A nanobody against a Trichomonas vaginalis KilA-N domain-containing protein

The target is a KilA-N domain-containing protein from Trichomonas vaginalis: MKEDKSLQKRIPRSVPKGKEKNYKYMIYTEEMENEEDRDMVMLHLVRRNNKSFYDLAKIYKSDRNWFYRENLPISMTPNEDVKQIVQDTLPQTHYDIKGCTIFTFKEDLPLLKEKITEYFDNFKQAG

The starting nanobody, numbered sequentially like the target, is: EVQLVESGGGVVQPGGSLRLSCVASRIDDDINPMAWYRQTPGNQRDWLATILYSGGARYADSVKGRFTVSRDNAKNTVYLQMNSLRPEDTALYYCRDVVNNYWGQGTLVTVSS

Here is the predicted structure of the unmutated complex.
Amino acid sequence: MKEDKSLQKRIPRSVPKGKEKNYKYMIYTEEMENEEDRDMVMLHLVRRNNKSFYDLAKIYKSDRNWFYRENLPISMTPNEDVKQIVQDTLPQTHYDIKGCTIFTFKEDLPLLKEKITEYFDNFKQAG
Amino acid sequence: EVQLVESGGGVVQPGGSLRLSCVASRIDDDINPMAWYRQTPGNQRDWLATILYSGGARYADSVKGRFTVSRDNAKNTVYLQMNSLRPEDTALYYCRDVVNNYWGQGTLVTVSS
């Protein structure tokens, strides 16, 4: 899966119609299979356009949907930005990052959600 | 196809030390968190420590300060250094790949005077 940021620079508001707010972003959870490891969680980071989001519909409707935003501009780089937020927020002993998956502890989820929500709510892209 | 083999268990006097090893024979990318557990007869497995691929570690309160987990990623090996051992540390010790829910066979530690 390729992120649009690897192929495209930021796109100002004047980008051609129909593309500037077509993206959805979800962070969904995966619990460890073994109950003894229940204090750990995987966060999966996904950005999709409307066409490709269809295959995530079951996860989106489930309790695995931890964070969701839609109508995002192509100019956002949410996967890289969320990874940076994790690194800036948590001690290094609390996470691993593997591609688009973050391993962390459930105790850290409220703080991460707060910081990620602040980022998305305050996002301002100069047109 | 993932195999975890614990070793280094044995009999030791109270106050002694042992170093356990867990070798993963996985040929895939081994960037998963790894954990140590122990179990006494008739009891649930107790979590002891988790170590991330990056080397960050967390410990159960019962072993903090006495046990140290470390890893050598080039050898796909995780270690548990156990110091100041007590009779209540007697148990079968397991390592685990947290993502794939695979357990080794265990290595027995007996702390006895």

All structures and binding outcomes here are computed estimates, and none has been measured.

What happens when the nanobody takes P33L/N101E? It becomes a much poorer predicted binder, with no reliable placement on the target. In the starting design, still the incumbent, CDR1's P33 rests against target M40 and F103, and CDR3's N101 against target E33. A glutamate there may repel E33, though either swap could be responsible.

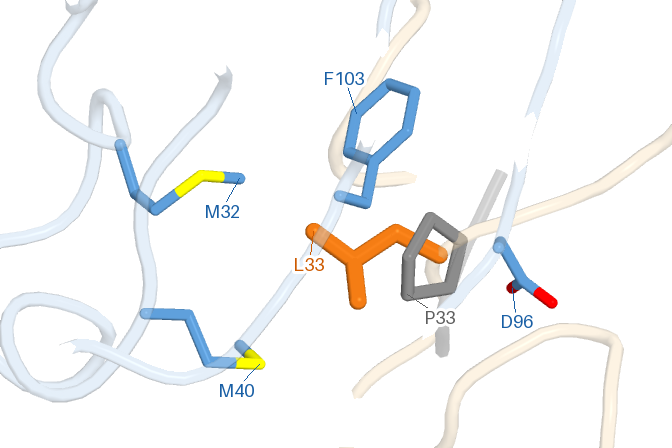
P33L is shown near target M32, M40, D96 and F103, with the old side chain gray, the new one orange and target residues blue. Each close-up shows one of several predicted models, with close polar atoms joined by dashes; the discussion ignores those that don't recur across predictions.

How does D28I/V99I/N101D fare? This is a poorer predicted binder, and its position is uncertain. Binder D28 has no steady contact to lose, but V99 lies against target F103, where isoleucine may be too bulky. Aspartate again puts an acid near target E33.

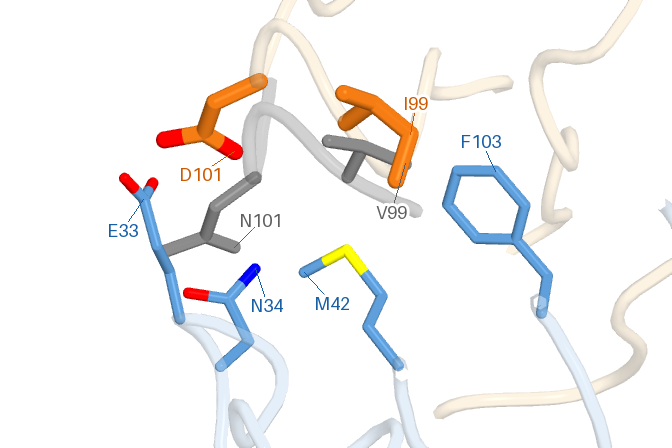
V99I and N101D are shown with target E33, N34, M42 and F103.

What about P33I/A57P? The result is a poorer predicted binder that the model cannot place reliably. Binder A57, in CDR2, only grazes target T93, but proline would restrict its backbone. Isoleucine keeps position 33 hydrophobic, so the shape of P33's ring may matter beside target M40 and F103.

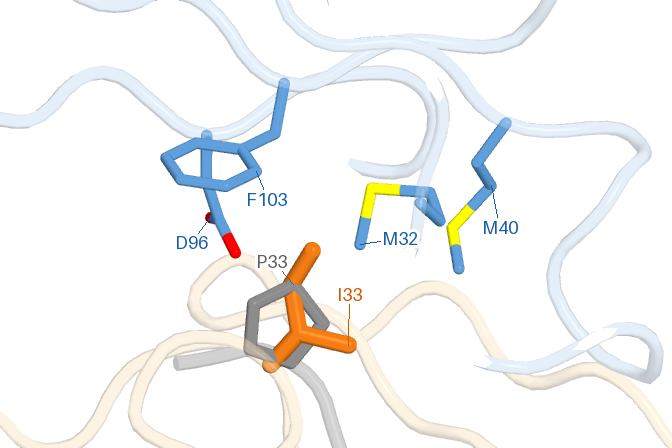
P33I is shown with target M32, M40, D96 and F103.

What does L52F/Y53R/V98I do? It gives a much poorer predicted binder with no settled pose. The incumbent's L52 lies along target H94, Y95 and D96, the backbone of its Y53 hydrogen-bonds to target D96, and its V98 meets target M32 and D37. Added bulk at 52 or 98 could disturb that fit.

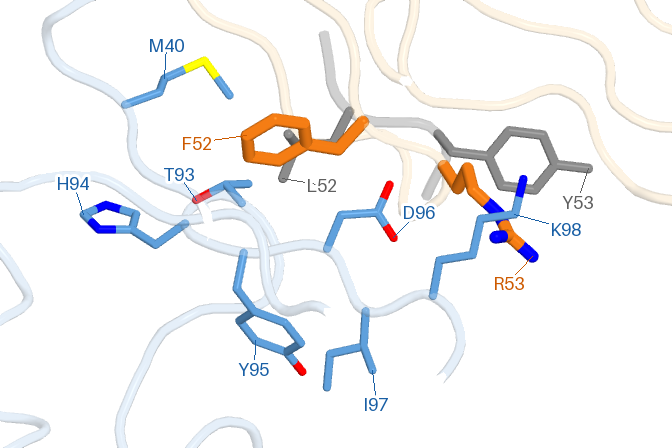
L52F and Y53R are shown with target M40, H94, Y95 and D96.

And Y53K/S54N/V98L? A much poorer predicted binder emerges, again without dependable contacts. Binder S54 hydrogen-bonds to target D96 through both backbone and side chain. Asparagine is polar too, but its longer reach may spoil the geometry, and the other swaps may contribute.

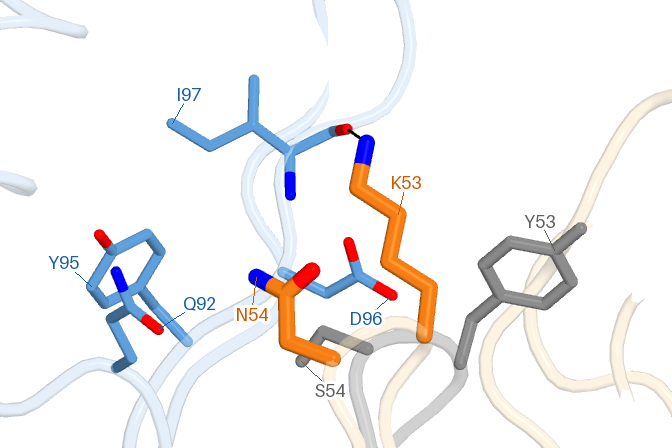
S54N and Y53K are shown with target Q92, Y95, D96 and I97.

Where does S54K/R58K lead, with both swaps in CDR2? It leads to a much poorer predicted binder whose pose is unresolved. Lysine is far longer than the serine that bonds to target D96. Binder R58 lies on target F105 and forms a salt bridge with E107; lysine keeps the charge but lacks arginine's flat tip, which may suit the aromatic ring.

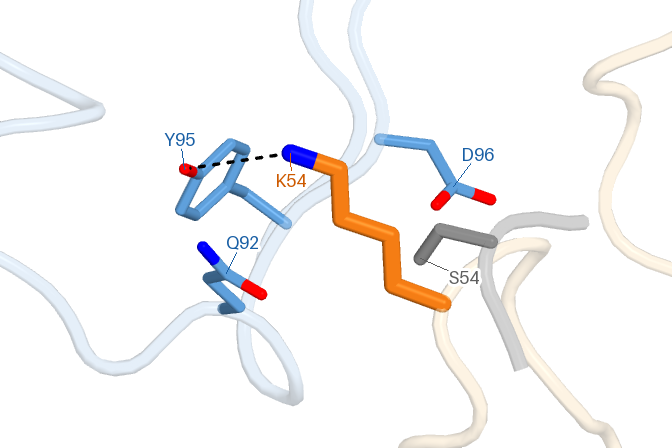
S54K is shown with target Q92, Y95 and D96.

What comes of I31D/S54H/R96Y? This too is a much poorer predicted binder, with no trustworthy pose. Binder I31 only brushes target K98, whereas binder R96 lies against target N34 and forms a salt bridge with D37. Tyrosine cannot supply that charge, and histidine may crowd the serine's site.

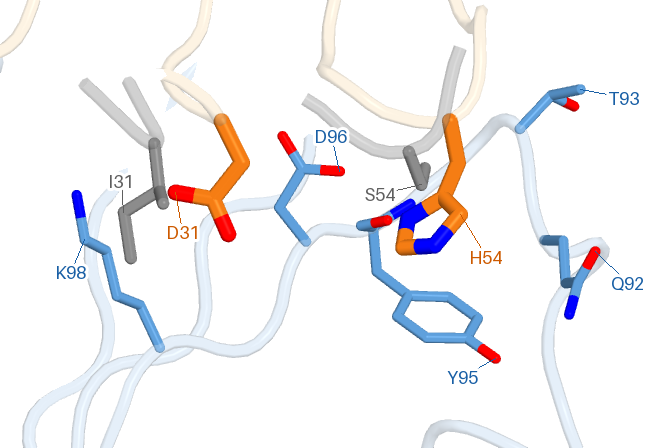
S54H and I31D are shown with target Q92, Y95, D96 and K98.

How does L52I/Y53I/N101A compare? It is a poorer predicted binder and cannot be placed with confidence. Isoleucines branch close to the backbone, which might hinder CDR2's approach to target H94 through D96, while alanine offers target E33 little to touch.

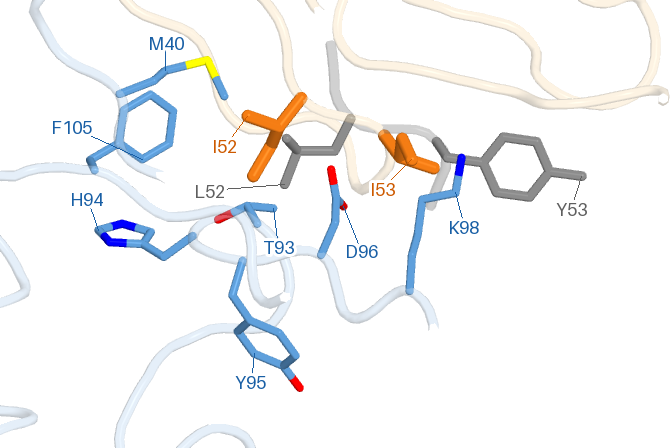
L52I and Y53I are shown with target H94, Y95, D96 and F105.

What follows from T50I/N101R? The variant is a better predicted binder and becomes the incumbent. In CDR2, T50 only skims target M40, while I50 presses against it, pairing hydrophobic side chains. Binder R101 makes just light contact with target E30 and E33, though its positive charge may suit those acids. Neither swap can take the credit alone.

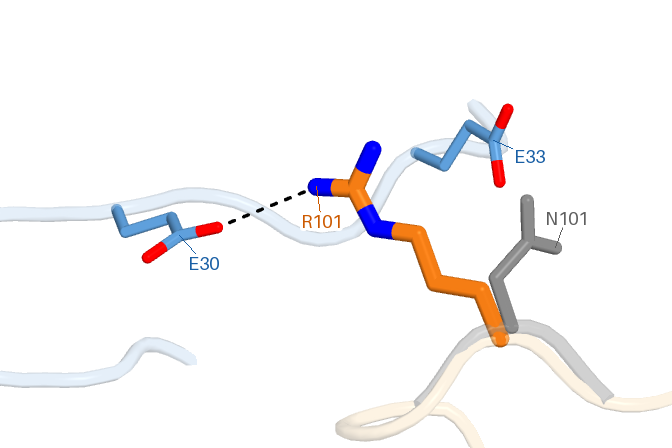
N101R is shown with target E30 and E33, the earlier binder overlaid on the variant's pose.

On this incumbent, what does L52G/R96L/V99T do? It makes a much poorer predicted binder with no clear pose. Glycine removes the side chain that now nestles among target M40, H94, Y95 and F105. Leucine cannot keep binder R96's salt bridge, now with target E33, and threonine brings polarity to the contact with target F103. Each is a plausible cost.

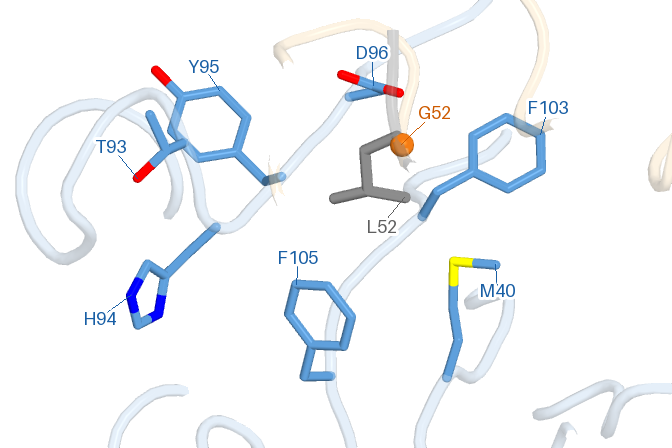
L52G, overlaid on the earlier design's pose, is shown with target M40, H94, Y95 and F105.

What about two neighbors together, Y53L/S54Y? They yield a poorer predicted binder. Binder L53 keeps the backbone hydrogen bond to target D96. Y54, however, merely leans on target Q92, giving up serine's bonds to D96 and to the backbones of Q92 and Y95. Elsewhere, binder I31, P33 and Y37 lose their contacts with target K98, M40 and D37, respectively. The larger residue probably shifts the fit.

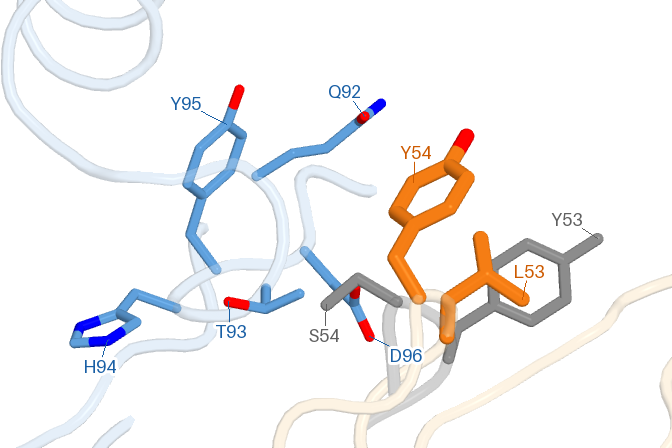
S54Y and Y53L are shown with target Q92, H94, Y95 and D96.

How does I50T/R101D turn out? It is a much poorer predicted binder, with uncertain placement. Threonine offers target M40 less hydrophobic surface, but the starting design accommodates it. The likelier problem is the charge reversal beside target E30 and E33.

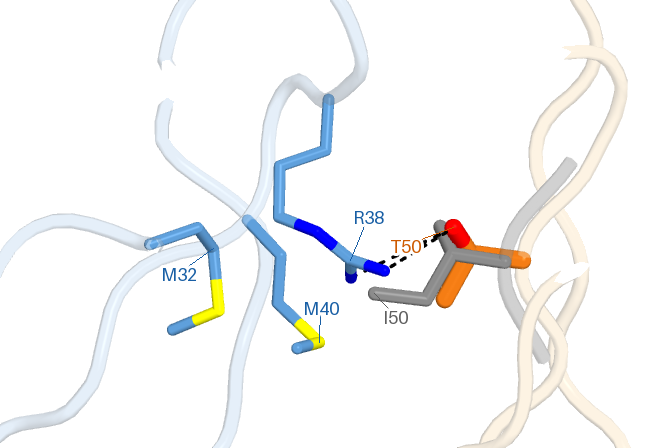
I50T is shown with target M32, R38 and M40.

What if the pair is I50T/S54Q? The outcome is a poorer predicted binder. Binder T50 still sits against target M40, but Q54 only grazes target Q92, Y95 and D96, without serine's hydrogen bonds. Binder R58 gains a salt bridge to target D39, while I31 leaves target K98. The lost hydrogen bonds seem the main cost.

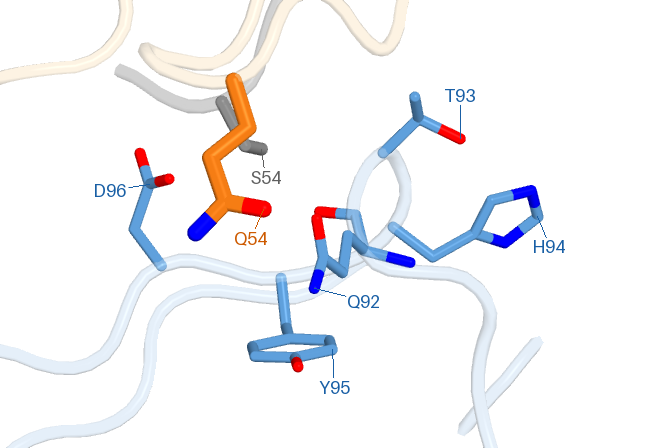
S54Q is shown with target Q92, H94, Y95 and D96.

And I50T/R58Y/R101D? This is a much poorer predicted binder, lacking a reliable pose. Tyrosine could lie on target F105 but cannot form a salt bridge with E107. Since I50T/R101D already fares badly by itself, the trial says little about position 58.

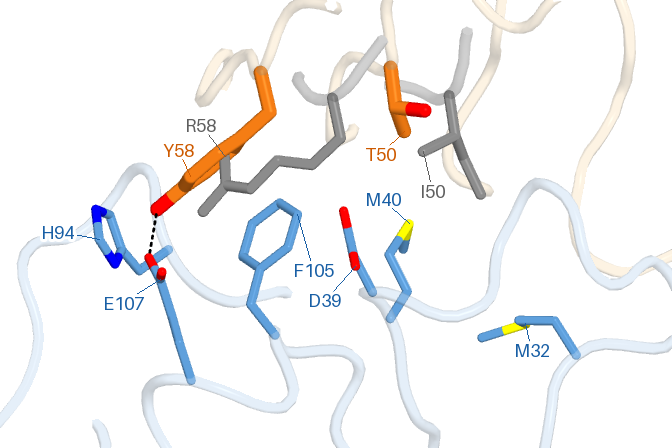
R58Y and I50T are shown with target D39, M40, F105 and E107.

What happens with I50T/V98N/R101K? The variant is a much better predicted binder and takes over as the incumbent. Binder T50 stays against target M40 and hydrogen-bonds to D39, which isoleucine's side chain cannot do. Binder N98 meets target M40 as well as valine's partner, M32. Binder K101 turns arginine's light touch into a salt bridge with target E30. In the framework, W47 gains contacts with target N34 and R38 and a hydrogen bond to D39, while Y37 loses its bond to target D37. The gain may come from this broader resettling, and no swap is isolated.

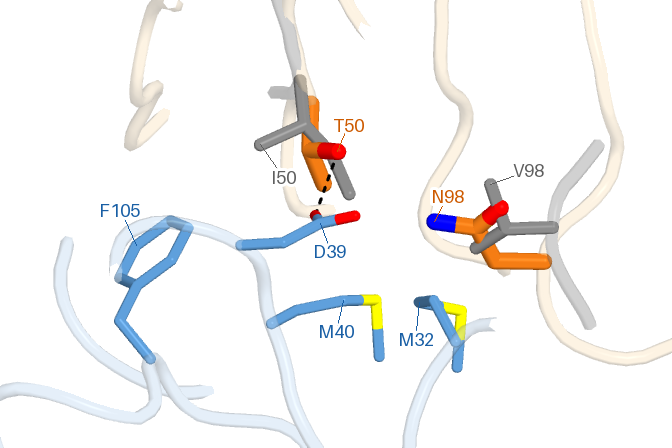
V98N and I50T are shown with target M32, D39, M40 and F105.

What does P33Y/Y59F bring? It brings a much poorer predicted binder that the model struggles to position. Binder Y59, in CDR2, has only a glancing contact with target R38 and loses just a hydroxyl. Tyrosine at 33 may overfill the space beside target M40 and F103, in keeping with the leucine and isoleucine trials.

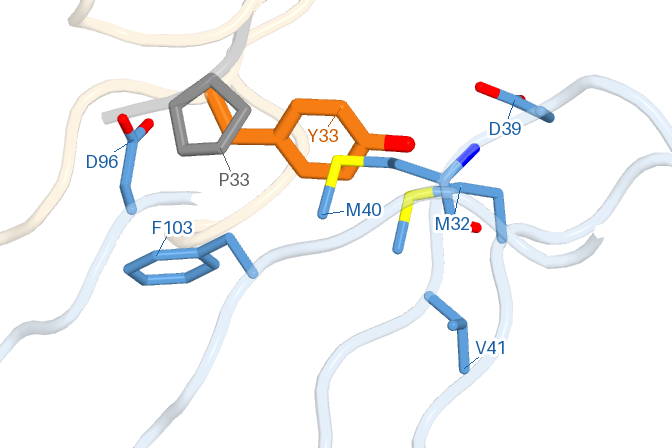
P33Y, overlaid on the earlier design's pose, is shown with target M32, M40, D96 and F103.

How does T50V/R58W/R96K fare? It is a much poorer predicted binder, with no dependable pose. Valine lacks the hydroxyl that binder T50 offers target D39, and tryptophan lacks the charge that binder R58 offers target E107. Lysine at 96 stays positive but may meet target E33 differently.

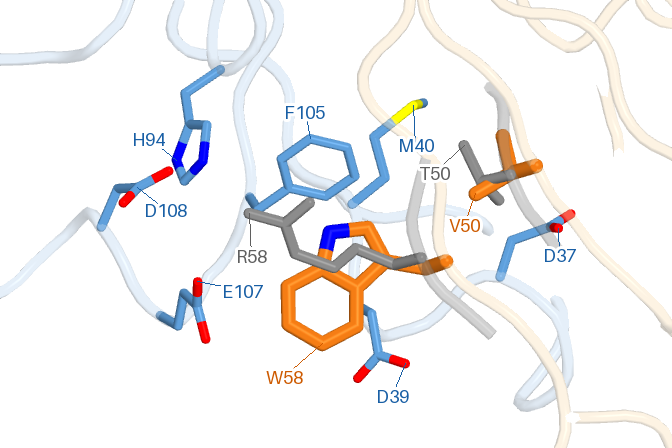
R58W and T50V are shown with target D39, M40, F105 and E107.

The best design overall is the one from the I50T/V98N/R101K trial, a much better predicted binder than the start, with a confidently modelled interface. Position 50 is back to threonine, so it differs from the start only by V98N/N101K: EVQLVESGGGVVQPGGSLRLSCVASRIDDDINPMAWYRQTPGNQRDWLATILYSGGARYADSVKGRFTVSRDNAKNTVYLQMNSLRPEDTALYYCRDNVNKYWGQGTLVTVSS

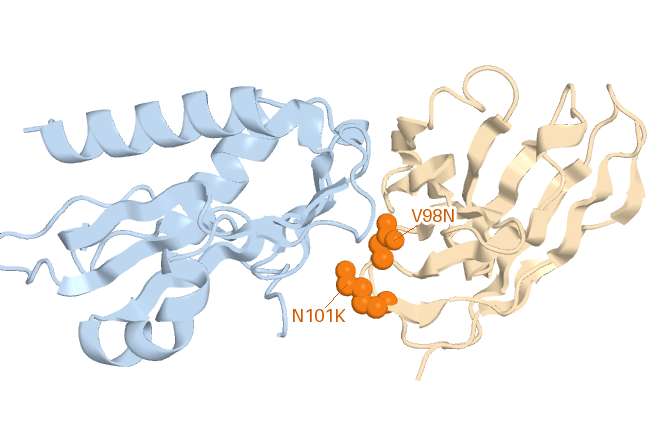
The final complex shows the target in pale blue, the binder in pale orange and the side chains that differ from the start as orange spheres.

So what does this target want? The predictions favor compact side chains around its M32, M40, F103 and F105: binder P33, L52, V99 and the polar N98. They favor small hydroxyl-bearing residues at binder 54, bonding to target Q92, Y95 and D96, and at 50, which joins W47 in bonding to target D39, although isoleucine also serves at 50. The backbone of binder Y53 adds a bond to target D96.

Around this core, the predictions favor complementary charges: binder K101, R96 and R58 face target E30, E33 and E107, while binder D30 and D61 face target K98 and R38. They argue against acids at binder 101, larger residues at 33 or 54, larger hydrophobic residues at 98, and replacing L52 or the arginines at 58 and 96. Because every trial combines swaps, these preferences remain inferences.